A phenylalanine in a loop marks this site on Imm1, an immunity protein from Streptoalloteichus. It shares the surface with several acidic side chains and with a methionine and a leucine near the end of the chain. The binder set against it is a helical miniprotein of 75 residues. Everything said here about structure and binding is computed, not measured.

Target sequence: MTIEVMWRTVEDDRWREHRELIRDAESLARVVGLLEDPRVDGATAHHPSHEGFSEMVFGVRNGRGALFYTDAEGAWYTLGEDEEGGEEREPPVWFEVDFPPRAEVPAELVAVALDEYRQTGQRPTVVRWQPMEL

Starting binder sequence: RLEALDAEMQPLIEGYNPDFPKGELLFFYVKFKRLLKRVKMAKVKDEEDKELKEKMIEELKEEIEEVKEVIKRRQ

A model of the two together, with the target as the first chain:
Amino acid sequence: MTIEVMWRTVEDDRWREHRELIRDAESLARVVGLLEDPRVDGATAHHPSHEGFSEMVFGVRNGRGALFYTDAEGAWYTLGEDEEGGEEREPPVWFEVDFPPRAEVPAELVAVALDEYRQTGQRPTVVRWQPMEL
Amino acid sequence: RLEALDAEMQPLIEGYNPDFPKGELLFFYVKFKRLLKRVKMAKVKDEEDKELKEKMIEELKEEIEEVKEVIKRRQ
């Protein structure tokens, strides 16, 4: 099973698009590692399903990341743990997606979730999810 | 760059149908919101570009609010 991953690098009001067809977990972990680069504005992933209503938007920073999953049934963000209740982190924005509070999980789980998505074409079960609110 | 964004916007507006199931309505809602952010960030080079940008922002905001209201009515 393959998925298409696309990410953008942003340089001086310009952006450059990068695409890769991913067929194994090692390649996914490598691409997820590339997202730590501050010039990267997250990524999208698409499974080769015949419907086309499935998309993953994700990013990584400082060893943590988040995913936004959409399909014909709905839209969800990852739900991480509330770490150190007194500290506030500004929620990330990747690929024009404003992530809600508490969306971040360890970057390793982002890679594992993407590999589950690659194998199943469905919303990953290895992470918790919160529904997108209007 | 605005012309390219306008070319993305028109098919989305034309393809949207308020009778779509909730999941598809959410799909269009997300696409409109992401496109709005891209339009807001786009550079303008003259007064015609600025006017086009403002019109595109207004149109996208109207679509976003319509989709949101349709979804809420189905709850």

The binder meets the target mainly through helix 2. Its E24 and F27 lie against that loop phenylalanine, target F53, while its L26, Y29 and V30 gather around target M132. Farther along, binder K31 and R34 form salt bridges with target E55, and binder K37 with target D98. Each round makes one mutation in the current lead, initially this starting design.

Benchmarked against the current lead, the R38E variant ranks lower for predicted binding. Binder R38, on helix 2, rests against target E96, close to the like charge of target R8. Glutamate might seem a better neighbour for R8, but the variant cannot be placed on the target with confidence. Repulsion from E96 is a plausible cause, and the arginine stays.

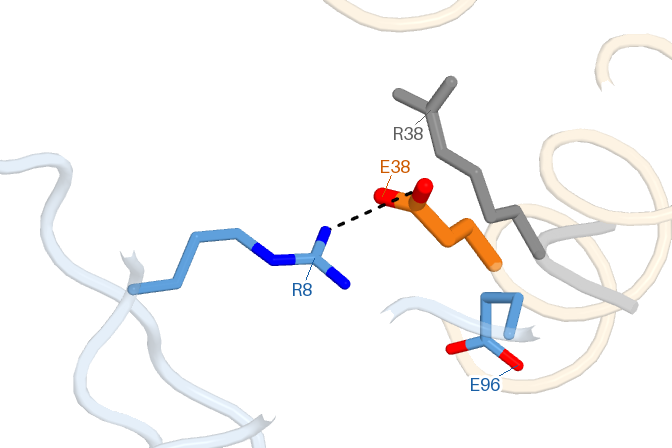
R38E beside target R8 and E96, with the old side chain in gray, the new one in orange and target residues in blue. These views use one predicted model apiece and draw its polar contacts as dashes; a bond that most other predictions lack is treated as absent in the text.

Consider G23W. Relative to the current lead, the binder's predicted affinity is lowered. Binder G23, on helix 2, only grazes the target stretch from D71 to G74, and with tryptophan there no reliable pose emerges. The helix probably passes too close to this turn to admit a large ring, and the mutation is dropped.

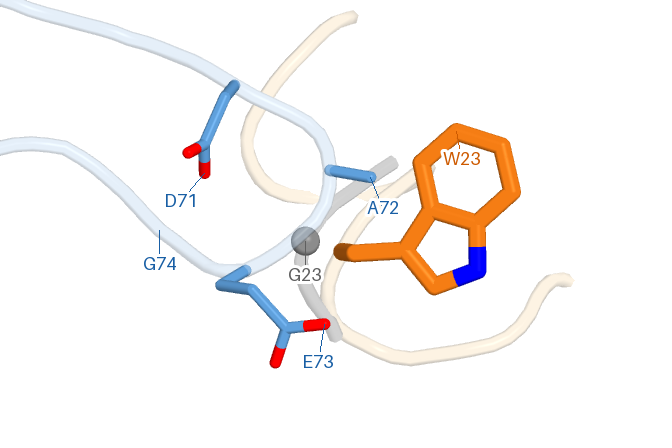
G23W with target D71, A72, E73 and G74.

In silico, the R34M variant's affinity is on par with that of the current lead. Besides pairing with target E55, this helix 2 arginine hydrogen-bonds to the backbone of target F95 and lies against E96 and V97. Methionine keeps only the E96 contact, and the binder shifts. Its K37 and R38 leave target E96 and its E8 approaches that like charge, while its P21 and G23 engage target A72, the latter through a backbone hydrogen bond. Gains and losses may cancel, and the lead is unchanged.

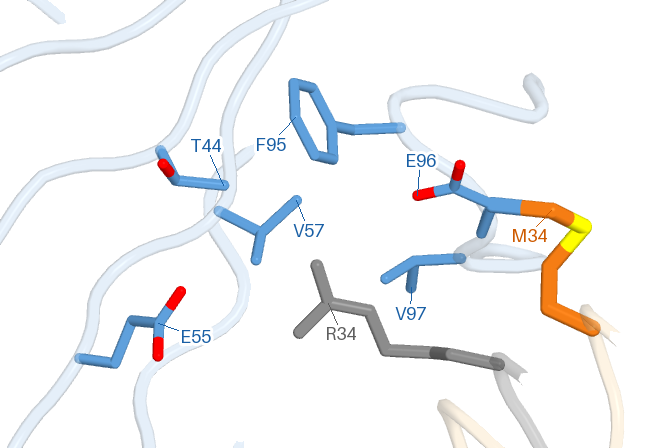
R34M among target T44, E55, V57, F95, E96 and V97.

Set against the current lead, the K43N variant ranks equally for predicted binding. The lysine, in a binder loop, forms a salt bridge with target D13, which asparagine scarcely reaches. The ion pair seems to add little, as is common where water competes for both charges. K43 remains.

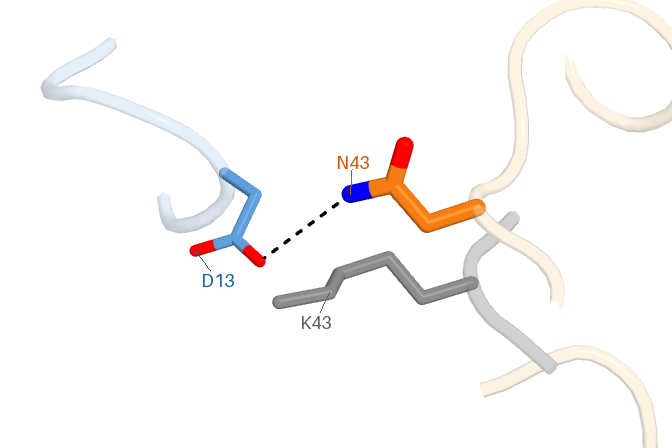
K43N beside target D13.

Take R38A, on helix 2. Predicted affinity is neither raised nor lowered relative to the current lead, which stands. Alanine still touches target E96 and puts no charge near target R8, while binder K37 and K72 gain packing against target D98 and L134, respectively. The positive charge thus appears dispensable, which suggests that the trouble with glutamate is the negative charge it adds.

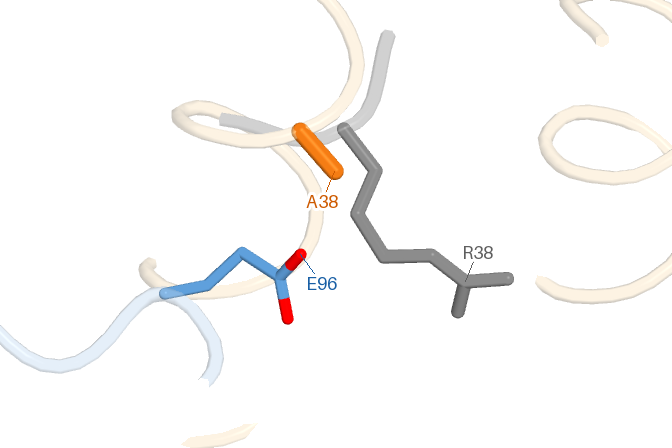
R38A beside target E96.

The G23F variant's computed affinity declines relative to the current lead. Where glycine lets helix 2 skim target D71 through G74, phenylalanine leaves the binder's placement uncertain. The parallel with tryptophan supports the inference that there is no room for an aromatic side chain, and glycine is kept.

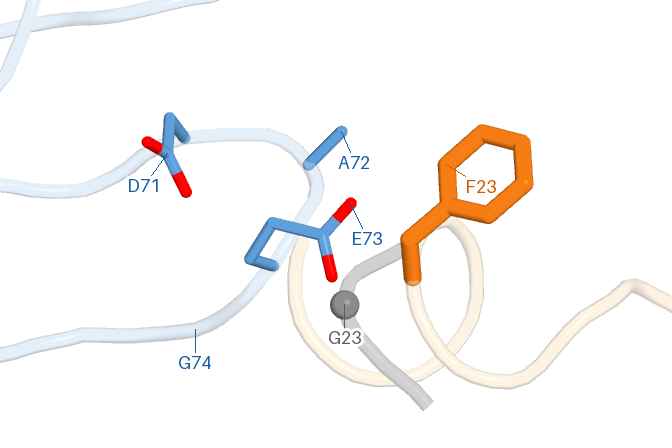
G23F with target D71, A72, E73 and G74.

Compared with the current lead, the E24I variant ranks higher for predicted binding. Glutamate at this helix 2 position leans on target F53. Isoleucine keeps that contact and also reaches target A72, with which it forms a hydrogen bond between backbones. A nonpolar side chain probably suits a phenyl ring and a methyl group better than a carboxylate does, especially on an acidic surface. The E24I variant becomes the current lead.

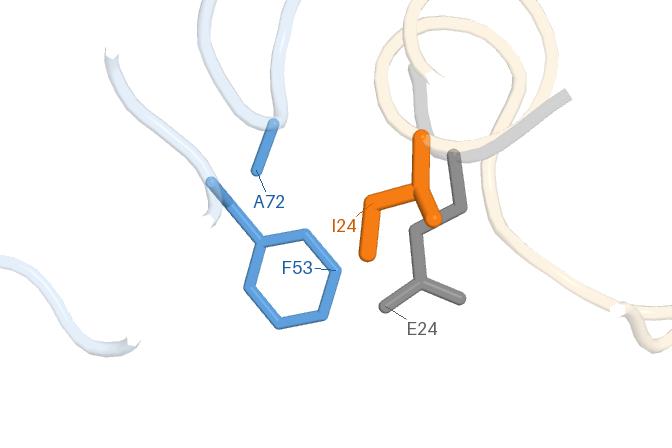
E24I with target F53 and A72.

Consider E63M, on helix 3. Relative to the current lead, modelled affinity is about the same. Neither glutamate nor methionine makes lasting contact with the target, so the added hydrophobic surface presumably has no partner. The mutation is not carried forward.

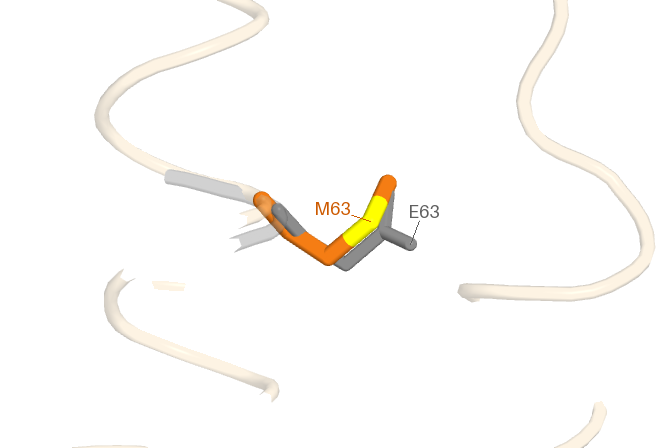
E63M, with no target residue near enough to be drawn.

In silico, the Y29F variant's affinity is level with that of the current lead. Tyrosine on helix 2 lies against target M132 and L134, and phenylalanine does the same. These nonpolar partners appear to recognise the ring and gain little from the hydroxyl. The lead keeps its tyrosine.

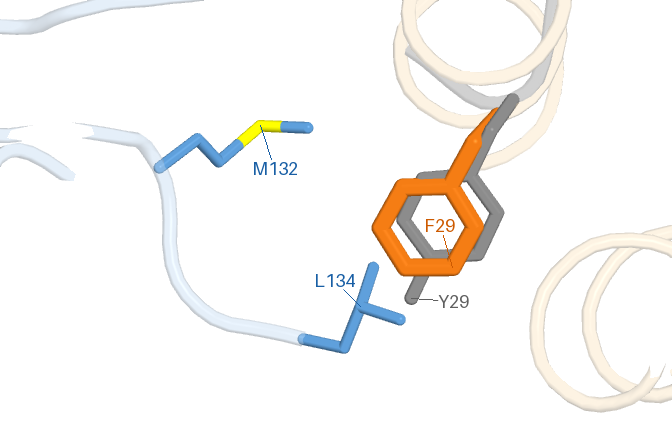
Y29F with target M132 and L134.

Benchmarked against the current lead, the E69D variant ranks equally for predicted binding and is not adopted. Neither acid at this helix 3 position holds a contact with the target. Elsewhere, binder L26 and K68 pick up target A75 and L134, respectively, and binder F27 loses its touch on target G52, with no evident net effect.

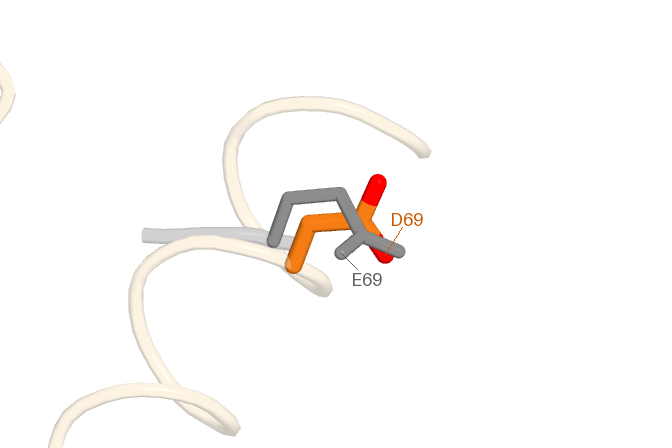
E69D, with no target residue close enough to show.

Take F28I, on helix 2. Expected affinity is neither raised nor lowered relative to the current lead. Phenylalanine only brushes target F53, and isoleucine has no persistent partner. The small adjustments at binder L26, F27 and K68 seen in the previous round recur. Position 28 seems marginal to the interface, and it stays as it is.

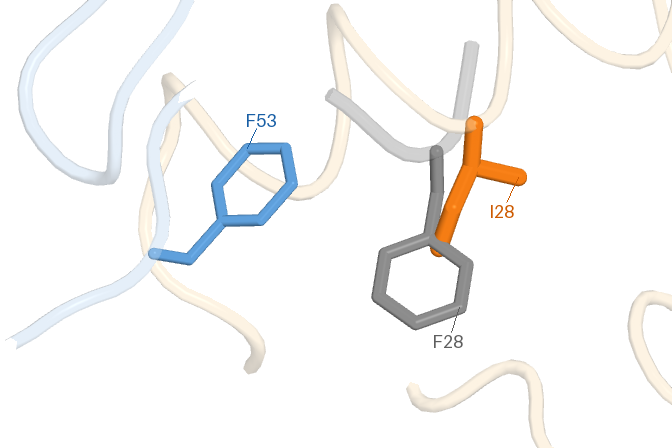
F28I near target F53.

The Y29E variant's computed affinity declines steeply relative to the current lead. The helix 2 ring that covers target M132 and L134 is gone, and no dependable bound arrangement is found. Since phenylalanine serves as well as tyrosine, the likely cause is the exchange of a nonpolar ring for a charge that is costly to bury against these side chains. The mutation is discarded.

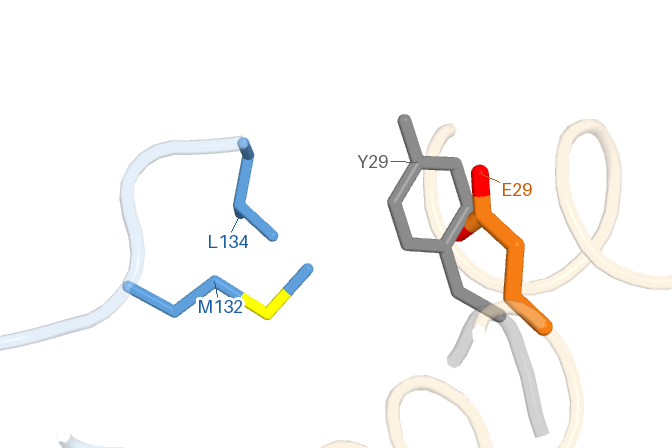
Y29E with target M132 and L134.

Set against the current lead, the F27I variant ranks lower for predicted binding. Phenylalanine on helix 2 sits against target G52 and F53, whereas isoleucine meets target D71 instead. Binder K68 gains target L134, but binder L26 loses target M132, and the salt bridge from binder K31 to target E55 breaks. The flat ring may seat the helix in a way that a shorter, branched side chain cannot. F27 is retained.

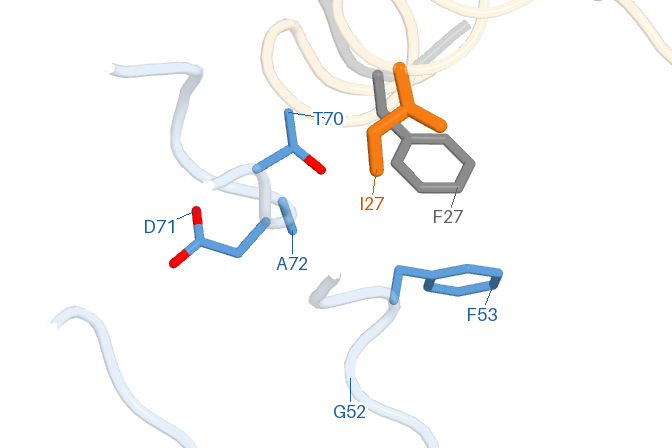
F27I among target G52, F53, T70, D71 and A72.

Consider I71G, on helix 3. Predicted affinity is essentially unchanged from the current lead. Isoleucine presses against target L134, which glycine hardly touches, but binder V67 now contacts that leucine and binder L26 reaches target A75. These contacts may compensate for the missing side chain. The lead keeps I71.

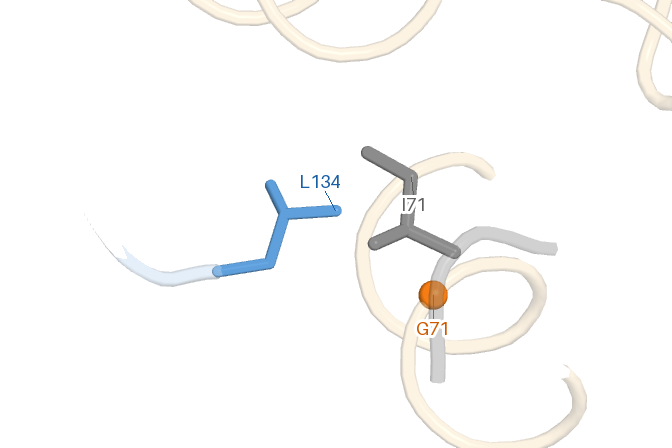
I71G beside target L134.

In silico, the R34Q variant's affinity improves over the current lead. Glutamine on helix 2 gives up the salt bridge to target E55 but preserves the hydrogen bond to the target F95 backbone and the packing against E96 and V97. Binder F27 trades target G52 for E55, and binder L26 trades target M132 for A75. A neutral amide may supply the hydrogen bond at a lower cost of burial than arginine, whereas methionine, tried in an earlier lead, cannot donate it at all. R34Q joins E24I in the lead.

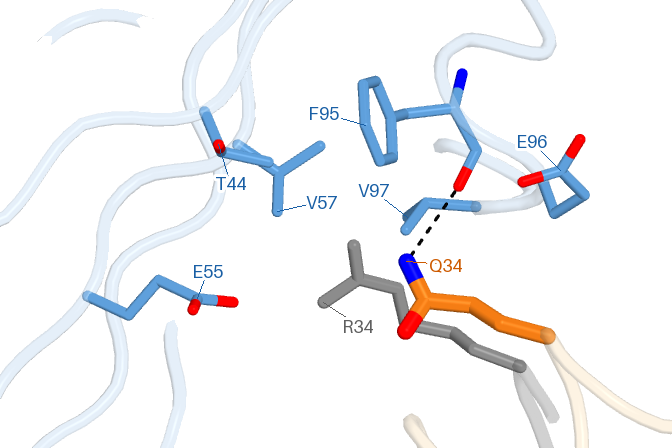
R34Q among target T44, E55, V57, F95, E96 and V97.

Benchmarked against the current lead, the V30T variant ranks higher for predicted binding. Valine on helix 2 touches target F68 and M132. Threonine, similar in shape but with a hydroxyl in place of a methyl, keeps only F68. The contacts do not explain the gain. The mutation is carried forward.

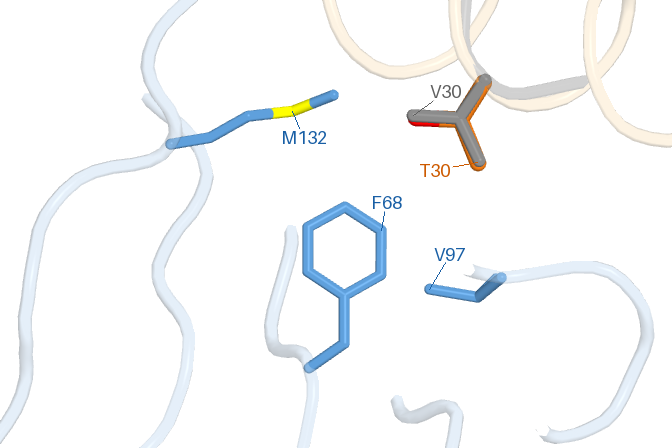
V30T with target F68, V97 and M132.

The best design overall combines E24I, V30T and R34Q. It ranks far above the starting binder for predicted binding, and its interface is modelled with confidence.

Final binder sequence: RLEALDAEMQPLIEGYNPDFPKGILLFFYTKFKQLLKRVKMAKVKDEEDKELKEKMIEELKEEIEEVKEVIKRRQ

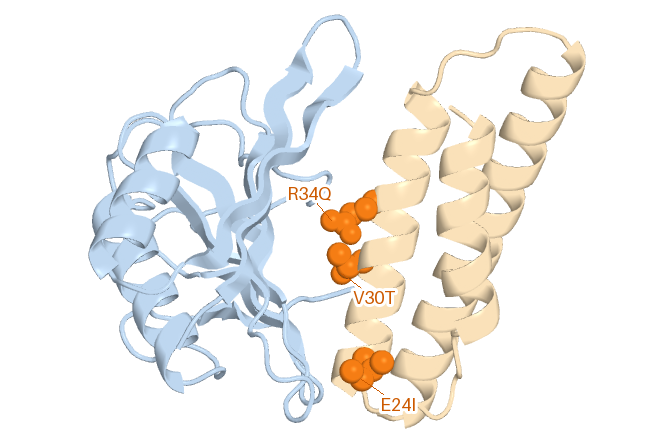
The final complex, with the target in pale blue, the binder in pale orange and the side chains of binder I24, T30 and Q34 as orange spheres.

The predictions favour a binder whose helix 2 carries the interface, with nonpolar contacts at one end and polar ones at the other. They favour glycine over aromatic residues at position 23, whose backbone hydrogen-bonds to that of target A72 in the final complex. Beside it they prefer a nonpolar isoleucine at 24, against target F53 and A72, and an aromatic ring at 27, against target F53, E55 and T70. Position 29 takes either tyrosine or phenylalanine to cover target M132 and L134, alongside the untested binder L26. Threonine is preferred to valine at 30, against target F68, and glutamine does best of the residues tried at 34, as a neutral donor to the target F95 backbone. Binder K31 and K37 pair with target E55 and D98, though no round tests their worth.

The substitutions tried at binder positions 28, 43, 63, 69 and 71 make little difference to predicted binding. What the predictions disfavour is a bulky ring at 23, isoleucine in place of the ring at 27, an acid at 38 beside target E96 and, above all, an acid in place of the ring at 29.